Interviewer: What is the target, and where does the binder sit on it?

Designer: It is a bacterial nucleotidyltransferase domain-containing protein. The binder, a helical minibinder of 63 residues, sits on a site made mostly of loops beside a stretch of strand. Every structure and binding effect we discuss is computed rather than measured.

Interviewer: The target sequence is: MPVRSLTSAVLRWPAREEVLACARRWARALGRRDPVVEEVWCVGSCARGDWGVGSDLDVVVIVGQAPPSPVERRARYEPEGVPVPADLWVYTREEWERLARRSPHVTRRWEAEKLDLLSEGASPTPGRD

The starting binder is: PSPKELTLEEVRALLERIYEVASTDPEEANRILFMLMRSKMSRPVRREFLRMFRELIRKLESQ

Predicted complex (target, then binder):
């Protein structure tokens, strides 16, 4: 079934641009508070521009070091102030590099589609035509 | 202190209220939706929320 943008009938869903602005605000605040944060980006439908009613945000955080507990990682890095549901993956740099060796098709796809949330005004776009 | 994490039962109840008021008070329906979307949910609860929400949209669309 095709996804419609915000319907004027009843329920509204935040626009992709609004969600990205909120996510960038959160990501920059996180980077200021936590110096081990190296990268924050989104992947998935938001990154690809495939956005509609019911879409969620997929966030990846790359850090220099992290606690081993997944519960503690989620508590520390959970996105806040984003007006849609968000999924979170937290990797250390070493864990990301290990994943790239084990599952290169997965990491290569995410690297190609990712949108940077941390940097202000800088927008190199890997995989740009 | 962290925001309270919603249970699946609470999410279901809020979605039912959205559906109940959607036709008579769309502003209230959207206010409840915005509050729900800003709430903390576990990954399994969020997955169910999105599934139930898409069902709710289909029901409203068919009216």
């Amino acid at each position: 079934m095709p996804v419609r943008s915000l319907t004027s009938a009843v329920l509204r869903w935040p626009a992709r641009e609004e969600v990205l602005a909120c996510a960038r605000r959160w990501a920059r605040a996180l980077g200021r508070r936590d110096p081990v944060v190296e990268e924050v980006w989104c992947v998935g439908s938001c990154a690809r521009g495939d956005w509609g009613v019911g879409s969620d945000l997929d966030v990846v955080v790359i850090v220099g070091q992290a606690p081993p507990s997944p519960v503690e990682r989620r508590a520390r890095y959970e996105p806040e102030g984003v007006p849609v549901p968000a999924d979170l993956w937290v990797y250390t740099r070493e864990e990301w590099e290990r994943l790239a060796r084990r599952s290169p098709h997965v990491t290569r796809r995410w690297e190609a589609e990712k949108l940077d949330l941390l940097s202000e005004g800088a927008s190199p776009t890997p995989g740009r035509d | 202190p962290s925001p309270k994490e919603l249970t699946l039962e609470e999410v279901r109840a809020l979605l039912e209220r959205i559906y109940e008021v959607a036709s008579t008070d769309p502003e209230e329906a959207n206010r409840i939706l915005f509050m729900l979307m800003r709430s903390k949910m576990s990954r399994p609860v969020r997955r169910e929320f999105l599934r139930m929400f898409r069902e709710l949209i289909r029901k409203l669309e068919s009216q």

How do they meet?

Designer: Binder residues I18, L33, F53, I57 and L60 gather around the target's L11, while binder N30 hydrogen-bonds to the backbone on either side of it. Binder M37 rests on target W13, P14 and V84, and binder R43 and R46 form salt bridges with target D87. This design is our first running best.

Interviewer: I only have budget for variants predicted to improve binding. Does F53A with I57L qualify?

Designer: It doesn't; predicted binding goes down. In the binder's third helix, F53 covers target L11, W13, V53 and G54, and I57 adjoins it on L11 and V53. The variant cannot be placed reliably. Losing the aromatic ring plausibly leaves a hollow, though the two mutations aren't tested separately.

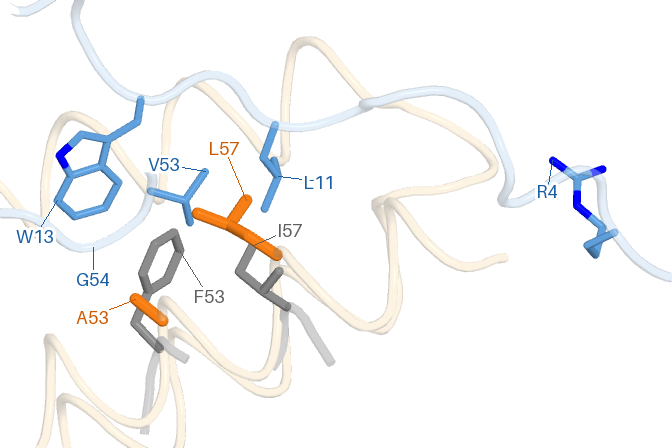
F53A and I57L near target L11, W13 and V53, with old side chains gray, new ones orange and target residues blue. Only one of the repeated predictions is pictured each time, with dashes for its possible hydrogen bonds; the description keeps to bonds found in a majority of the models.

Interviewer: Would the R46A and L60D variant bind more weakly than the running best, or more strongly?

Designer: Probably neither; the predictions are roughly equal, so we keep the starting design. Alanine gives up binder R46's contacts with target P85, A86 and D87. Further along the third helix, aspartate trades target L11 for L6 and T7, hydrogen-bonding to T7's backbone. Binder R43 also gains a salt bridge with target E78, so gains may offset losses.

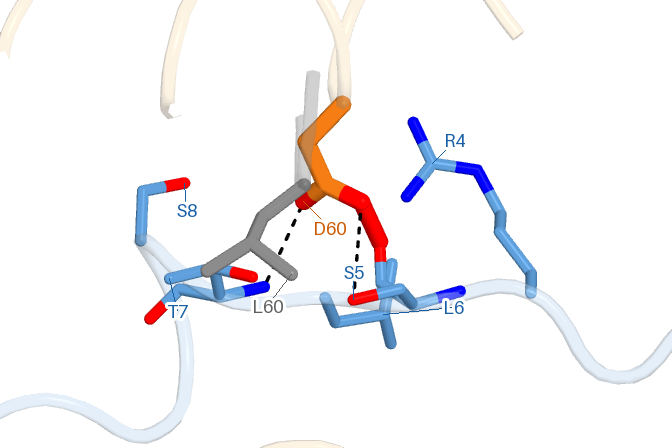
L60D beside target L6 and T7, with the old binder laid onto the new pose.

Interviewer: Is I18Y with L50H harmful or helpful to the complex?

Designer: Very harmful, by prediction. Binder I18, in the first helix, touches target L11, and binder L50, in the third, touches target D56. No dependable arrangement emerges afterward. Both replacements bring rigid rings with polar groups, which may fit poorly where aliphatic side chains sat.

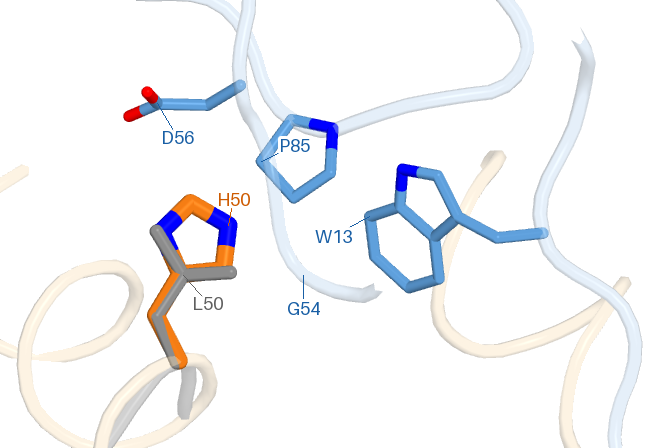
L50H overlaid on the earlier pose, near target W13, D56 and P85.

Interviewer: Good or bad for binding: I18H with I57P?

Designer: Very bad, the prediction says. Both binder isoleucines lie against target L11, and without them the binder's position is uncertain. Histidine is more polar, and proline lacks the backbone hydrogen a helix needs, so either could disturb that cluster.

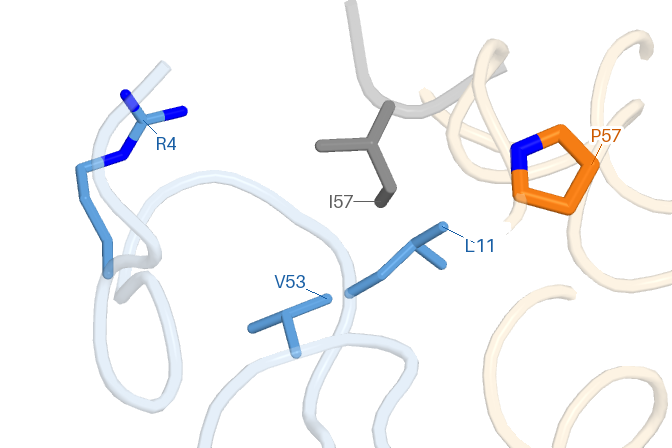
I57P overlaid on the earlier pose, near target L11 and V53.

Interviewer: What consequence does M37R with K40R have for binding?

Designer: Predicted binding becomes much stronger, and this is the new running best. In the second helix, R37 keeps methionine's packing on target W13 and P14, and trades the V84 contact for a hydrogen bond to the backbone of target P83. Arginine can do both because it has a long carbon stem and a polar tip. In the binder's loop, K40 had no lasting partner, and R40 only grazes target E78. The contacts point toward M37R, but the gain belongs to the pair.

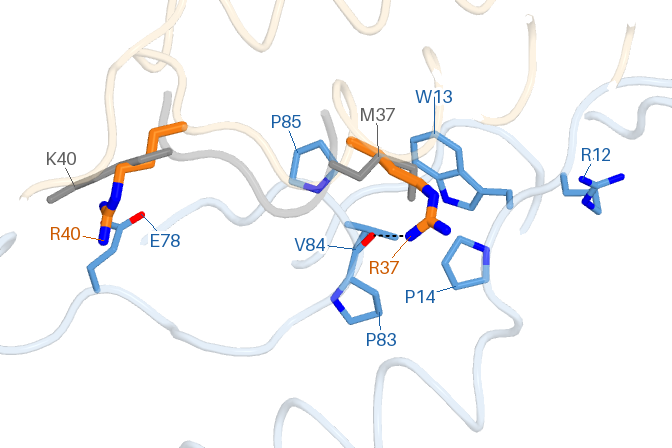
M37R and K40R with target W13, P14, E78 and P83.

Interviewer: Does R37Q with E61K qualify as an improvement?

Designer: It doesn't; predicted binding falls sharply, with no trustworthy placement. Glutamine may be too short to lie across target W13 and P14 and still reach P83. However, the charge also reverses at binder E61, which had been brushing target T7 and S8.

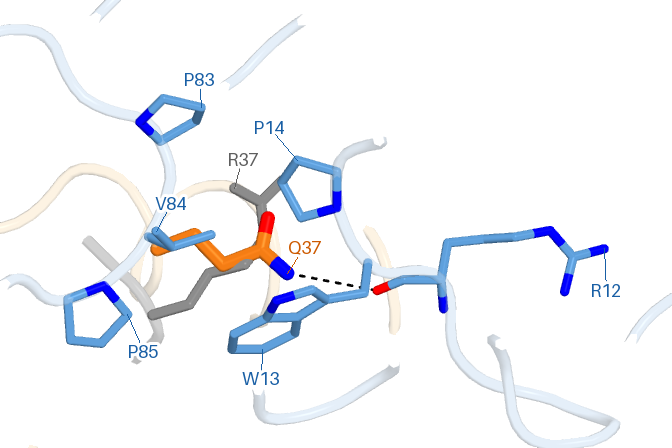
R37Q with target W13, P14 and P83.

Interviewer: Would A22L with E61D bind more weakly or more strongly?

Designer: Probably neither; it is modelled as about equal, and isn't carried forward. In the first helix, leucine turns alanine's faint touch on target V10 into packing on V10 and L11. Binder D61 hydrogen-bonds to target T7, which glutamate only brushed. But binder I18 and L60 lose target L11, so the contacts seem merely redistributed.

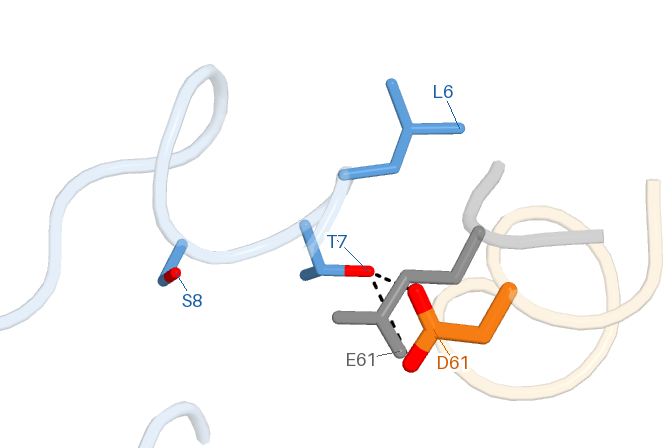
E61D with target L6, T7 and S8.

Interviewer: Is A22L with A29K harmful or helpful?

Designer: Strongly harmful in the prediction, with no clear docking. The two binder alanines only skim target V10 and L11, respectively. Since A22L is tolerated alongside E61D, suspicion falls on the second helix's new lysine, a charge near hydrophobic L11, or on crowding between the two larger residues.

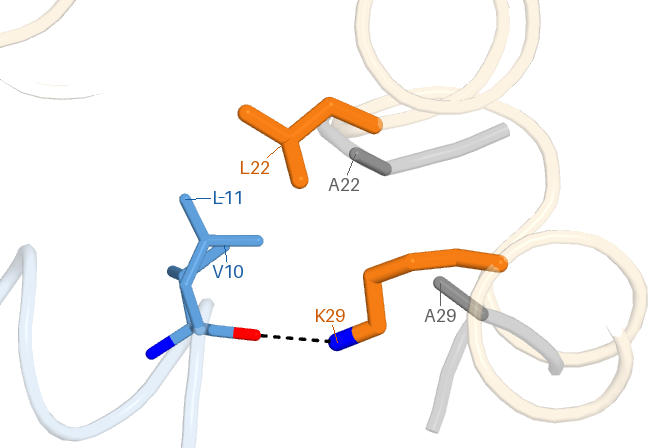
A22L and A29K with target V10 and L11.

Interviewer: Good or bad: N30I with I57L?

Designer: Bad, by a wide predicted margin, and the new contacts are uncertain. Binder N30, in the second helix, hydrogen-bonds to the backbone of target V10 and R12, which isoleucine's side chain cannot do. That is a likely cost, though I57L may also upset the fit against target L6, L11 and V53.

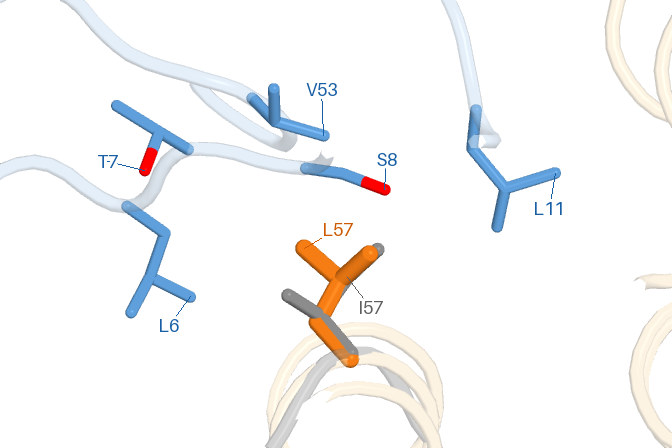
I57L overlaid on the earlier pose, near target L6, L11 and V53.

Interviewer: What does R46V with F53M do to binding?

Designer: Predicted binding becomes weaker. Valine loses the salt bridge to target D87 and hardly reaches P85. Methionine only skims target W13, V53 and G54, where phenylalanine packed, and misses L11. A flexible chain seems a poor substitute for the broad ring, but either mutation could contribute.

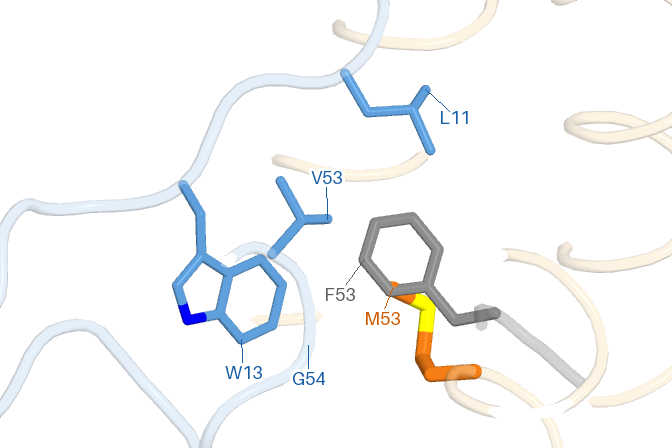
F53M with target L11, W13, V53 and G54.

Interviewer: Does R38T with R47K earn a place in my budget?

Designer: It does; predicted binding goes up, and both mutations join the running best. In the second helix, threonine keeps arginine's contact with target P83. In the third, R47 had no consistent partner, whereas K47 forms salt bridges with target D56 and D87. The charge is unchanged, so lysine's shorter reach and compact tip may suit that acidic pair better. T38 could contribute too.

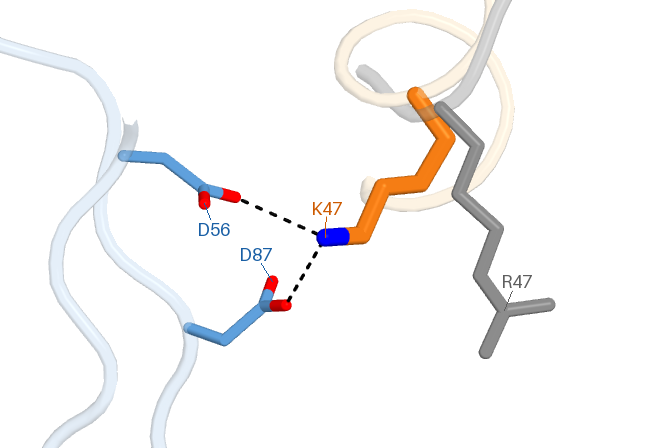
R47K with target D56 and D87.

Interviewer: Would R46Y with E61S bind more weakly than this running best, or more strongly?

Designer: Much more weakly, the prediction suggests. Tyrosine keeps target P85, hydrogen-bonds to target D56 and removes a positive charge near target R74. Yet it gives up the links to target A86 and D87, and binder K47 loses its bridge to D56. Serine drops binder E61's hydrogen bonds to target S8 and A9, merely grazing V3. The new bond apparently cannot repay those losses.

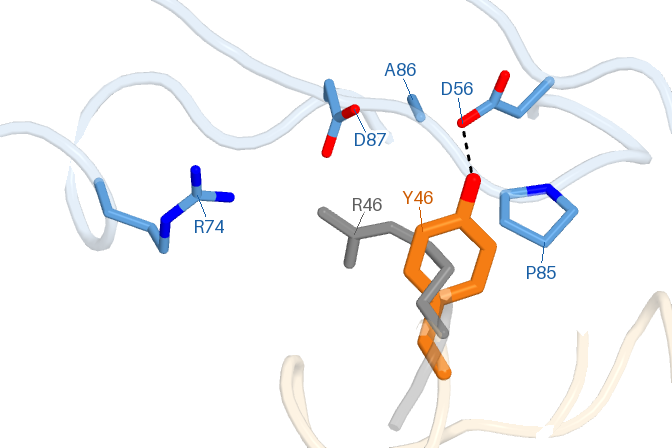
R46Y with target D56, R74, P85, A86 and D87.

Interviewer: Is A22W with T38W harmful or helpful?

Designer: Very harmful, as modelled. Binder A22 lies at the edge of target V10, and binder T38 rests on target P83. Tryptophans may be too bulky here, but the variant has no reliable pose to show a clash.

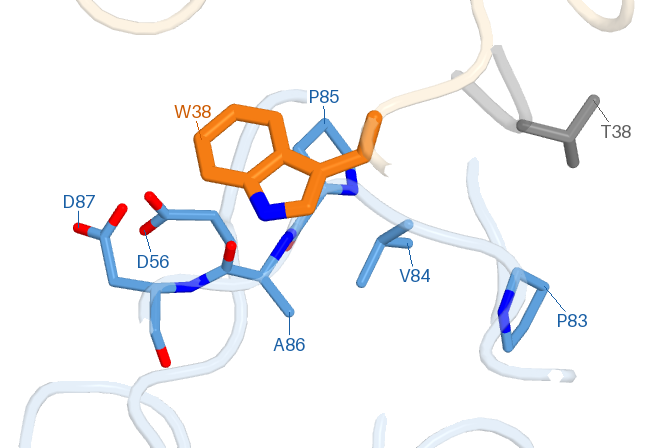
T38W overlaid on the earlier pose, near target P83, V84 and P85.

Interviewer: Good or bad for binding: P26V with L50W?

Designer: Predicted to be very bad. In the second helix, valine packs against target V10, which proline hardly touched. Tryptophan keeps leucine's contacts with target W13, G54 and P85, but loses D56. Meanwhile binder I18, T38 and R43 lose their holds on target L11, P83 and D87, respectively. I infer that the large ring may push the binder out of position.

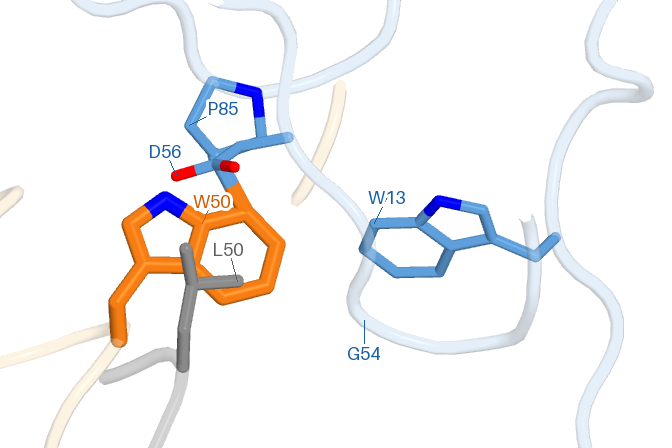
L50W with target W13, G54, D56 and P85.

Interviewer: What follows from N30Y with K47Y?

Designer: Expected binding becomes far weaker, and no convincing complex forms. Binder N30 held the backbone of target V10 and R12, and binder K47 paired with target D56 and D87. Tyrosine offers neither the small amide nor the positive charge, so both patches may suffer.

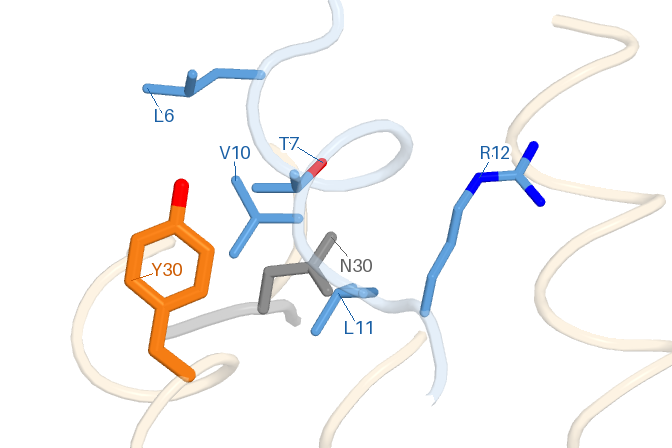
N30Y with target V10, L11 and R12.

Interviewer: Does P26R with F53D qualify as an improvement?

Designer: It doesn't; predicted binding drops steeply, leaving the placement unresolved. Aspartate puts a charge where binder F53 met target L11, W13 and V53, and burying an unpaired charge is usually costly. Binder P26 only grazed target V10, and arginine's share in the loss is unknown.

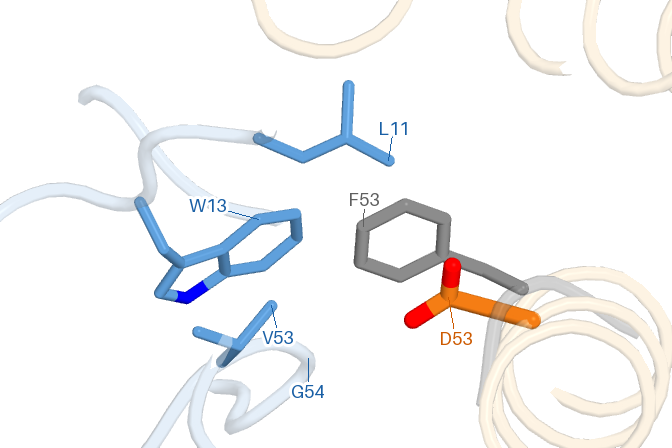
F53D overlaid on the earlier pose, near target L11, W13 and V53.

Interviewer: Weaker or stronger with N30M and R46K?

Designer: Much weaker, by prediction, with no settled binding geometry. Methionine cannot reproduce asparagine's hydrogen bonds to target V10 and R12. Lysine keeps the charge, but may not span target A86 and D87 as arginine's broad tip does.

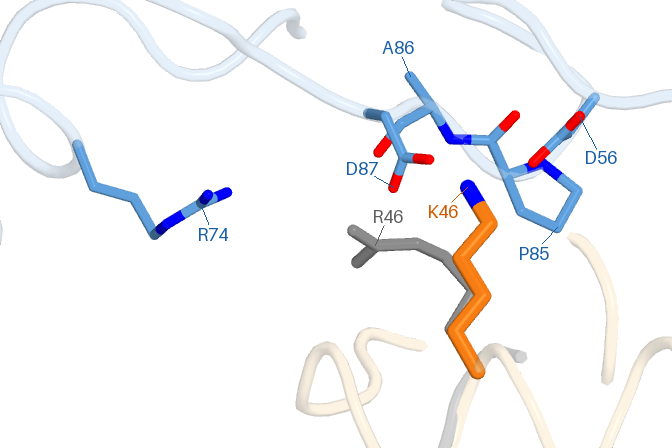
R46K overlaid on the earlier pose, near target P85, A86 and D87.

Interviewer: Is I18L with R37M harmful or helpful?

Designer: Very harmful in the prediction, and the new contacts can't be trusted. Returning to methionine removes the group that bonds to target P83's backbone, which fits a useful role for binder R37. Still, leucine branches differently from isoleucine and may sit less well on target L11.

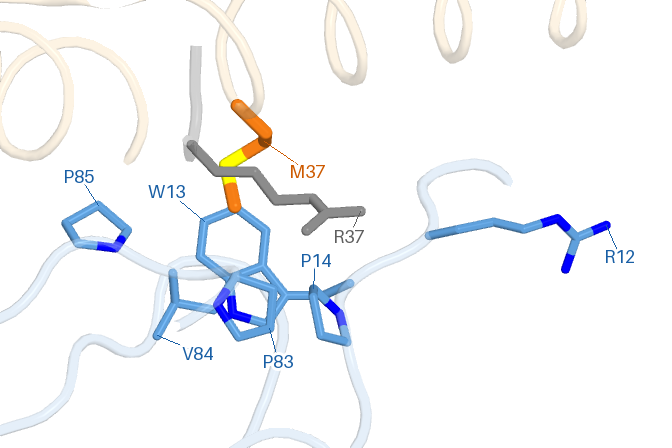
R37M with target W13, P14 and P83.

Interviewer: Good or bad: N30D with R46D?

Designer: Very bad for computed binding, with no credible pose. Binder D30 has asparagine's shape but lacks its hydrogen-bond donor for the target backbone at V10 and R12. Binder D46 replaces a salt bridge to target D87 with likely repulsion. Either could explain the loss.

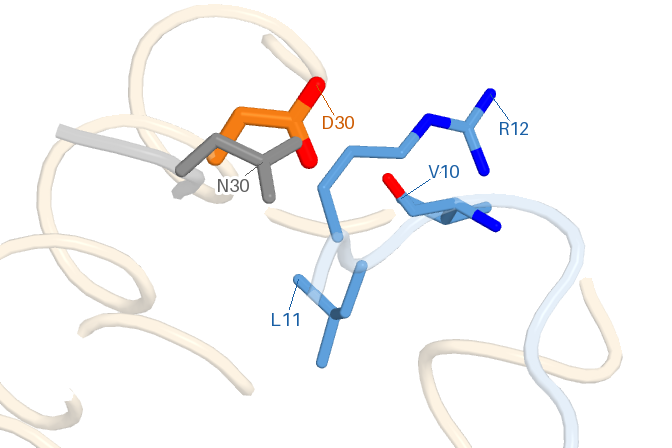
N30D overlaid on the earlier pose, near target V10, L11 and R12.

Interviewer: Which design is best overall?

Designer: The one carrying M37R, R38T, K40R and R47K. It is predicted to bind far better than the start, with a confidently modelled interface.

Its sequence is: PSPKELTLEEVRALLERIYEVASTDPEEANRILFMLRTSRMSRPVRKEFLRMFRELIRKLESQ

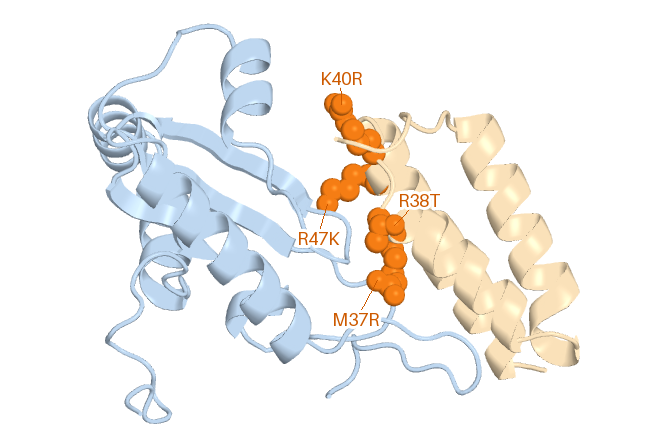
The final complex, with the target pale blue, the binder pale orange and side chains that differ from the start as orange spheres.

Interviewer: So what does this target want from a binder?

Designer: The predictions favor a fitted hydrophobic surface over target L11, W13, V53 and P85. On the binder, that means an aromatic F53, supported by F49 and the aliphatic I18, L33, L50 and I57. Around it, they favor side chains that hydrogen-bond to the target's loop backbone: a small amide at binder position 30 and a long arginine at 37. Facing target D56 and D87, they favor positive charge, supplied by binder R43, R46 and K47, although losing R46 is tolerated in the starting design when paired with L60D.

Interviewer: And what should a binder avoid?

Designer: The mutations come in pairs, so lessons about single positions are inferences. Still, the predictions favor leaving binder N30 and F53 alone, keeping proline out of the third helix's contact face, and avoiding big rings at binder positions 18, 22, 38 and 50. They also favor keeping charges out of the hydrophobic cluster on target L11 and acids away from target D87. Added contacts appear to help only when the existing ones largely survive.